Researcher: The target is the methylated-DNA-[protein]-cysteine S-methyltransferase DNA binding domain-containing protein from Alteromonadaceae.

Target sequence: MTKQESTGTDSRKLTPAERIWHTVGLLPEGNVASYGKIADLAGLPGRARYVGYCLRNVPASLTLPWHRVLRSNGQIAFVAGTPQALTQCELLADEQVLVQNNRVNLKLYGWEPGLDVLLHQLAF

Starting minibinder: SLVGAITDLLKDMVDDAAEEYEDAVDEHLDVKDRGEKPSKEIVRKLARARINYLRIKKVYETVRDTGNLEAYYAFMAAVANQ

Structure prediction before any mutation:
């Protein structure tokens, strides 16, 4: 009898939170996405608020580009002038993403995943 | 109004597409939950449902937020050419 060595990780069902974290991890430098867009890409349509919860509860083993995730219409996730908002803006500026009036232009910087991502990297 | 009527139609289309997408996700995850690898057909169904939902939702949001019916007409023309 051969033990199943695998391979459970290759076939294991991802939890909703794991799908969110994986999806955020794919968000490229220089691009941004709303909480709603992340939920949509992660197979959780309508679950924008759940994305916020997941990003507040990232396992310590993961480093995710949380600064690339915005409120709807491109608004920075935190109140203007708070330390968190300033950090998000600085990280975005380092990636040449312009923030004006606590907002990012989603037409210019919004993540539009290509077919390789939609077909192969979001396999859930 | 025309914009209102088209927005309502698009909302229904988004809801239908969301249901199909969620069903495809559930089917894909159910296979994985059994310890199996999803077939190519199941993978393709999921990808098509996601892409379809994302396209329709973008059209809906454009019309809802701007009243710009050109997004709707372009979408309908693309559908007619399938």
């Amino acid at each position: 009898m051969t033990k199943q060595e695998s391979t459970g990780t290759d076939s294991r069902k991802l939890t909703p939170a794991e799908r969110i974290w994986h999806t955020v991890g794919l968000l490229p430098e220089g691009n941004v996405a709303s909480y709603g867009k992340i939920a949509d890409l992660a197979g959780l349509p309508g679950r924008a608020r759940y994305v916020g919860y997941c990003l507040r509860n990232v396992p310590a083993s993961l480093t995710l580009p949380w600064h690339r995730v915005l409120r709807s219409n491109g608004q920075i996730a935190f109140v203007a002038g708070t330390p968190q908002a300033l950090t998000q803006c600085e990280l975005l500026a380092d990636e040449q993403v312009l923030v004006q009036n606590n907002r990012v232009n989603l037409k210019l910087y919004g993540w539009e995943p290509g077919l390789d991502v939609l077909l192969h990297q979001l396999a859930f | 109004s025309l914009v209102g009527a088209i927005t309502d139609l698009l909302k229904d289309m988004v809801d239908d597409a969301a249901e199909e997408y969620e069903d495809a996700v559930d089917e894909h995850l159910d296979v994985k939950d059994r310890g199996e690898k999803p077939s190519k057909e199941i993978v393709r169904k999921l990808a098509r449902a996601r892409i379809n939902y994302l396209r329709i939702k973008k059209v809906y949001e454009t019309v809802r937020d701007t009243g710009n019916l050109e997004a709707y007409y372009a979408f309908m023309a693309a559908v007619a050419n399938q």

Modeller: All structures and binding effects discussed here are computed predictions, not measurements.

Researcher: The first step is E22R+L54Y. Binder E22 rests on target P45, while L54 grazes target D40, L41 and L118. What happens?

Modeller: It scores far below the starting design, which remains our template. No reliable pose emerges. Tyrosine may crowd the interface, but the two effects can't be separated.

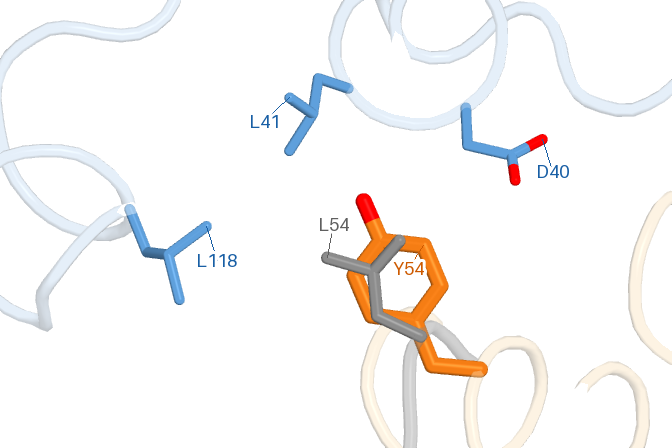
L54Y is shown with the old side chain gray, the new one orange, and target D40, L41 and L118 blue. Throughout, dashed lines are the polar contacts of just the one model drawn; some don't hold up in repeat predictions, and the text doesn't count them.

Researcher: What about V25S+K57E? Binder V25 brushes target R19, G43 and F124, and K57 forms a salt bridge with target D40.

Modeller: This is expected to be a much weaker binder, with no convincing placement. Glutamate probably repels D40, and serine may give up useful hydrophobic surface.

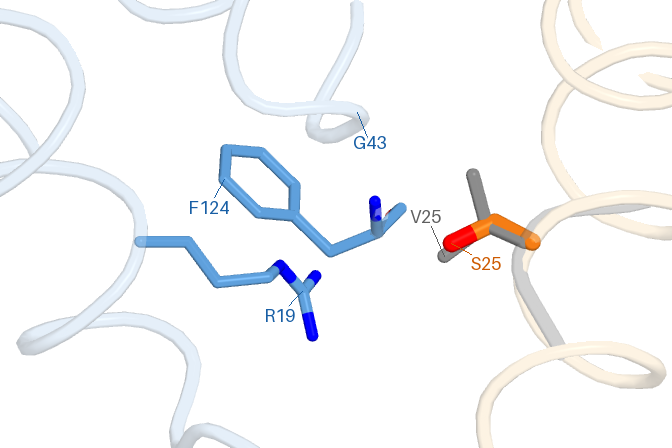
V25S is overlaid on the template pose beside target R19, G43 and F124.

Researcher: Binder A18 and E22 both touch target P45. How does A18Y+E22Y fare?

Modeller: It scores far below the template, and its position is uncertain. Aromatic rings often stack well on proline, but two may be too bulky for this loop.

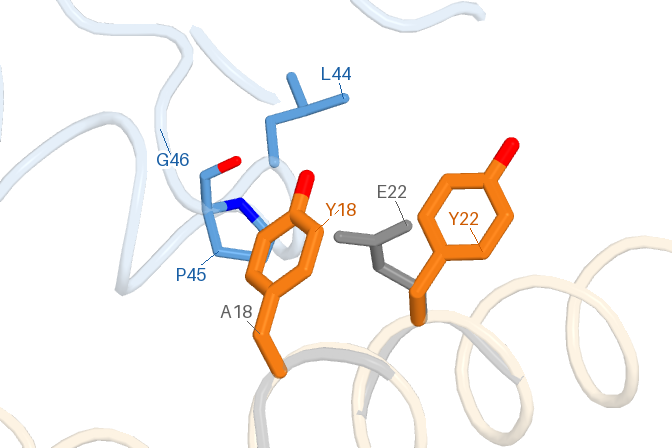
A18Y+E22Y is placed on the template pose near target L44, P45 and G46.

Researcher: And V25L+R50E? Binder V25 makes only light contact, while R50 hydrogen-bonds to the target backbone at L41, L118 and L122.

Modeller: A much weaker binder is expected, without a dependable pose. Glutamate cannot donate arginine's hydrogen bonds and may be unwelcome beside backbone carbonyls, though the larger leucine could also contribute.

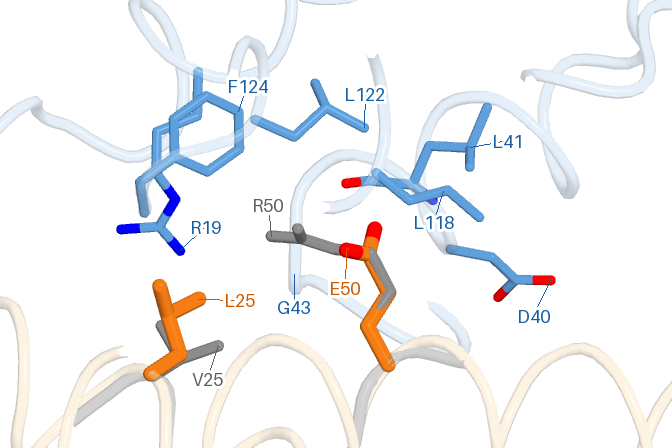
V25L+R50E is overlaid on the template pose near target R19, L41, L118, L122 and F124.

Researcher: K32L+R50L changes that same arginine, along with binder K32, which lies against target S11 and R12. What follows?

Modeller: The pair scores far above the template and replaces it. Binder L32 meets target K13, and L50 meets target L118. The arginine's hydrogen bonds go, as do binder Y21's bond to target L41 and the contacts of binder A47 and I51 with target L119 and L118. Leucines may cost less to bury than charged side chains, but neither replacement can take the credit alone.

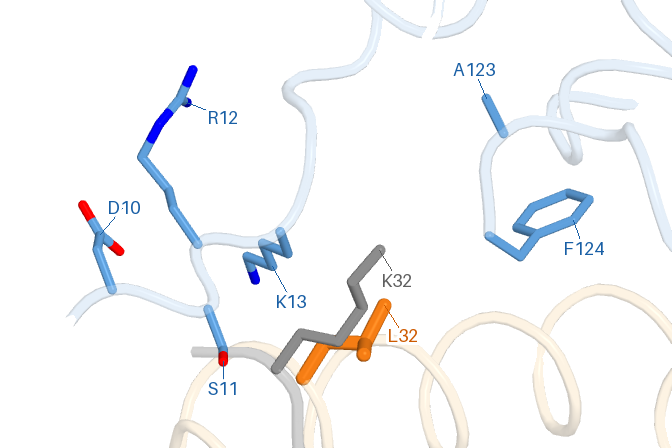
K32L appears with target S11, R12, K13 and F124.

Researcher: Binder V25 now rests on target F124, and D33 on target K13. What does V25Y+D33E do?

Modeller: It is expected to be a far weaker binder. Yet Y25 hydrogen-bonds to target R19 and the A123 backbone and touches A42, G43 and F124, while binder E33 gains a salt bridge to K13. These contacts don't explain the loss.

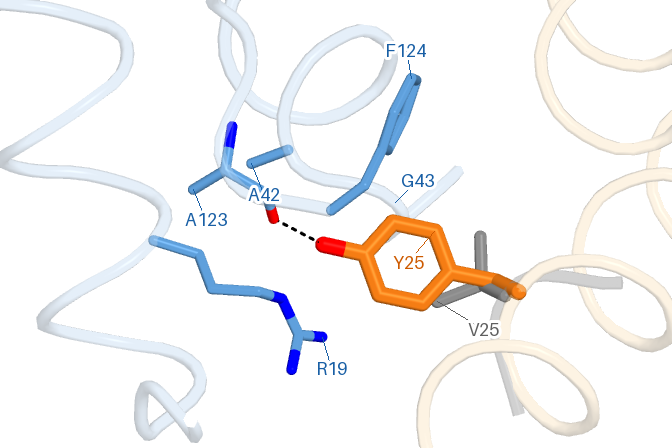
V25Y is shown among target R19, A42, G43, A123 and F124.

Researcher: How about Y21A+L50M? Binder Y21 hydrogen-bonds to the target backbone at D40 and G43 and lies over G43 and P45. Binder L50 touches target L118.

Modeller: That scores far below the template, with no trustworthy pose. Losing tyrosine's ring and hydroxyl is a plausible cause, although methionine may share the blame.

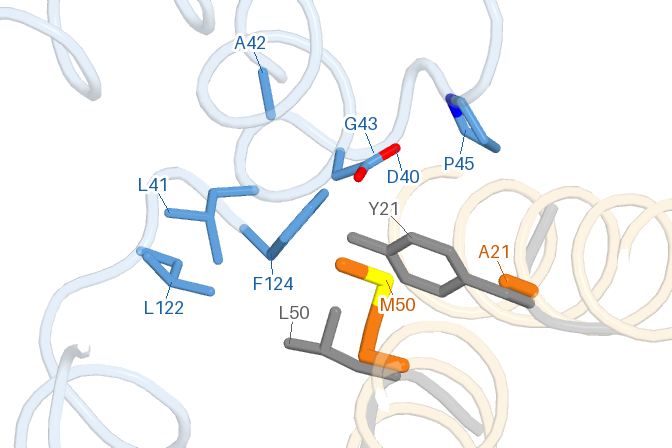
Y21A+L50M is laid onto the template pose near target D40, L41, G43, P45 and L122.

Researcher: And A18L+Y53A? Both original residues touch target P45, and binder Y53 also hydrogen-bonds to target D40.

Modeller: The expectation is a much weaker binder, and no clear arrangement emerges. Alanine cannot keep that hydrogen bond, and leucine may crowd the proline.

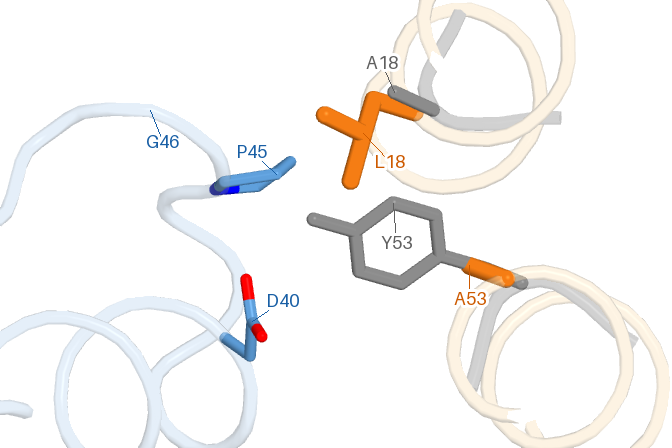
A18L+Y53A is overlaid on the template pose beside target D40, P45 and G46.

Researcher: What does D33P do alone, given that binder D33 leans on target K13?

Modeller: It scores below the template. P33 keeps no lasting target contact, and proline probably disturbs the binder's first helix, since it lacks a backbone amide hydrogen.

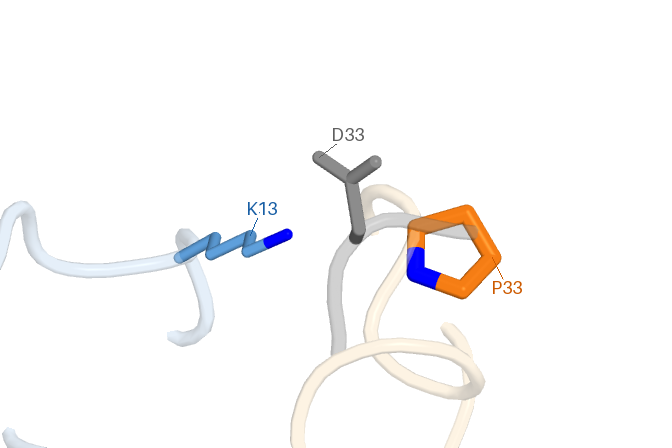
D33P is shown beside target K13.

Researcher: And L50Y, at the binder leucine that meets target L118?

Modeller: This variant is expected to be a far weaker binder. It adopts a different pose, with Y50 against target D40. The ring likely doesn't fit the space that leucine occupies.

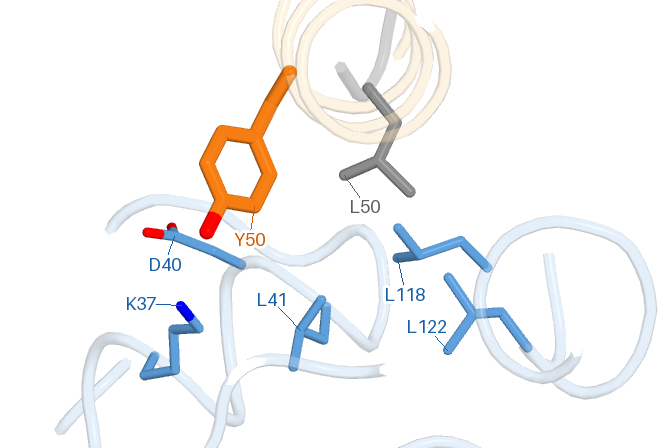
L50Y appears with target K37, D40, L41, L118 and L122.

Researcher: E22F+K57G changes the binder's E22 contact with target P45 and its K57 salt bridge to target D40. What is predicted?

Modeller: It scores far below the template. The binder sits differently, and neither new residue holds a target contact. Both steps that remove K57 fare badly, suggesting its charge matters, though neither isolates it. Glycine may also loosen the second helix.

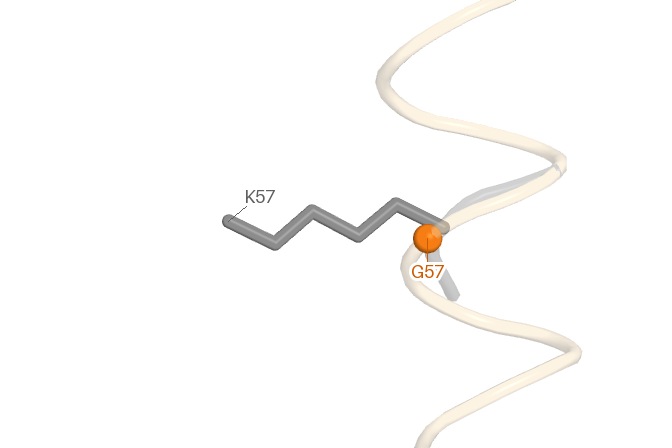
K57G is shown with the old binder laid onto the new pose and no target residue close enough to draw.

Researcher: Binder L29 touches target K13. How does L29F compare?

Modeller: A stronger binder is expected, and it becomes the template. F29 keeps K13 and reaches target R19 and F124, while binder Y21 also gains contact with F124. The broader ring probably fills the space between the target's terminal phenylalanine and those long basic side chains.

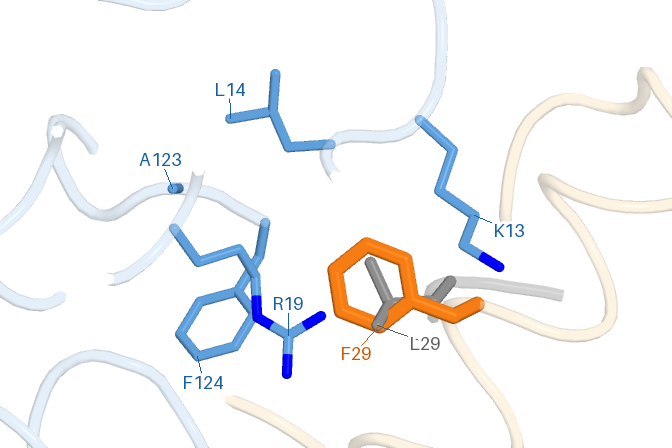
L29F is shown among target K13, L14, R19, A123 and F124.

Researcher: What about Y21R+L46K? Binder Y21 engages target D40, G43, P45 and F124, and binder L46 also rests on F124.

Modeller: This pair scores far below the template and finds no reliable placement. Two positive charges are probably poor substitutes for the nonpolar surfaces around F124.

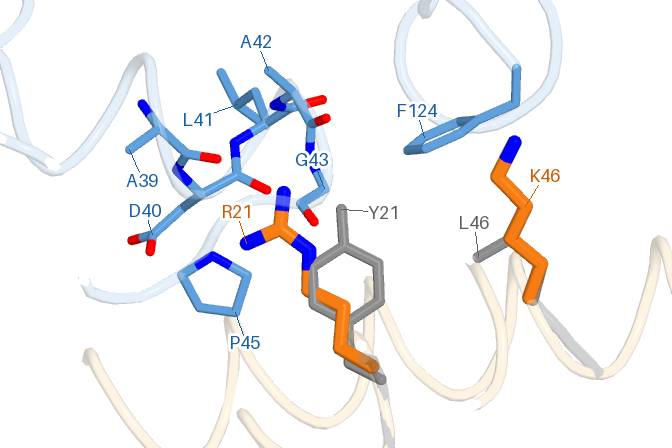
Y21R+L46K is placed on the template pose near target D40, G43, P45 and F124.

Researcher: And E22R+L32F, where binder E22 touches target P45 and L32 touches target K13?

Modeller: It scores above the template, so both replacements carry forward. R22 adds a hydrogen bond to the P45 backbone, and F32 spans target S11, R12 and K13. Binder V25 gains target G43, while binder D33 stops packing against K13. Either replacement could be responsible. Since arginine is tolerated here, L54Y looks the likelier problem in the first step, though the template was different.

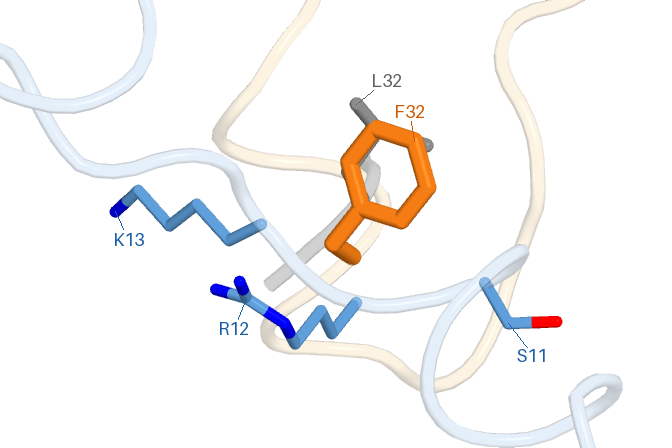
L32F appears beside target S11, R12 and K13.

Researcher: Binder A18 still lies against target P45. What does A18V change?

Modeller: It scores about level with the template, which keeps alanine. V18 touches the same proline, and binder V25 loses target F124. A little extra bulk seems tolerable but unhelpful.

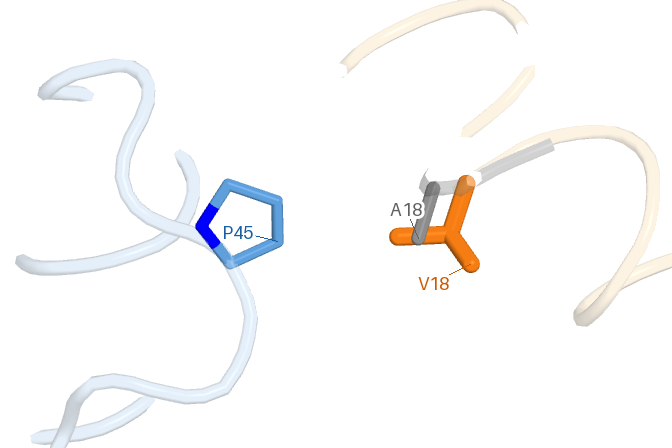
A18V is shown next to target P45.

Researcher: Binder K37, in a loop, only skims target S11. How does K37E do?

Modeller: Predicted binding is essentially unchanged, and the template stays. E37 hydrogen-bonds to S11, but at the interface's edge that bond may merely replace one with water.

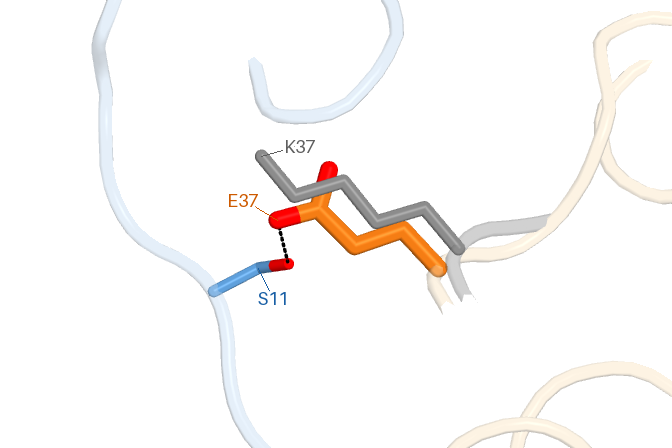
K37E is shown beside target S11.

Researcher: Which design comes out best overall?

Modeller: The one carrying E22R+L29F+K32F+R50L. It is expected to be a far stronger binder than the start, and its interface is modelled with confidence.

Its sequence: SLVGAITDLLKDMVDDAAEEYRDAVDEHFDVFDRGEKPSKEIVRKLARALINYLRIKKVYETVRDTGNLEAYYAFMAAVANQ

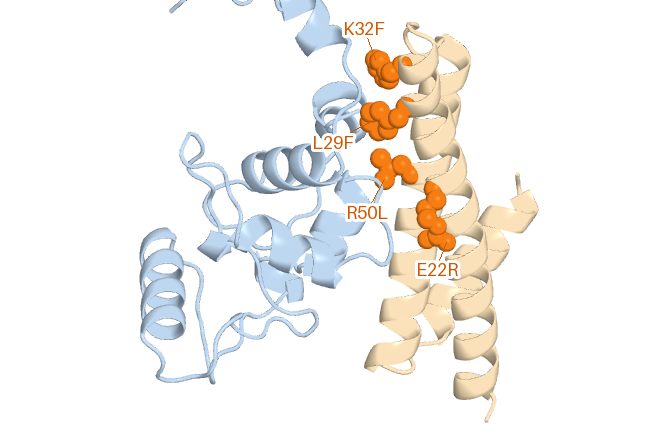
The final complex shows the target in pale blue and the binder in pale orange, with side chains that differ from the start as orange spheres.

Researcher: What does this target want from a binder?

Modeller: On the binder's first helix, the predictions favor aromatic rings against the target's loops: Y21 over target G43 and P45, with its backbone hydrogen bonds, F29 among target K13, R19 and F124, and F32 along target S11 to K13. Binder R22 suits the P45 backbone, though it and F32 are supported only as a pair. Compact side chains appear sufficient at binder positions 18 and 25.

On the second helix, they favor leucines at 46 and 50, facing target F124 and L118. The target's acids keep polar partners: binder Y53 and K57 for D40, and binder K58 for E112.

The predictions argue against proline at binder position 33 and tyrosine at 50. Paired replacements also caution against removing binder Y21, Y53 or K57, or placing large side chains at 18, 25 or 54. Extra hydrogen bonds or salt bridges alone do not ensure stronger predicted binding.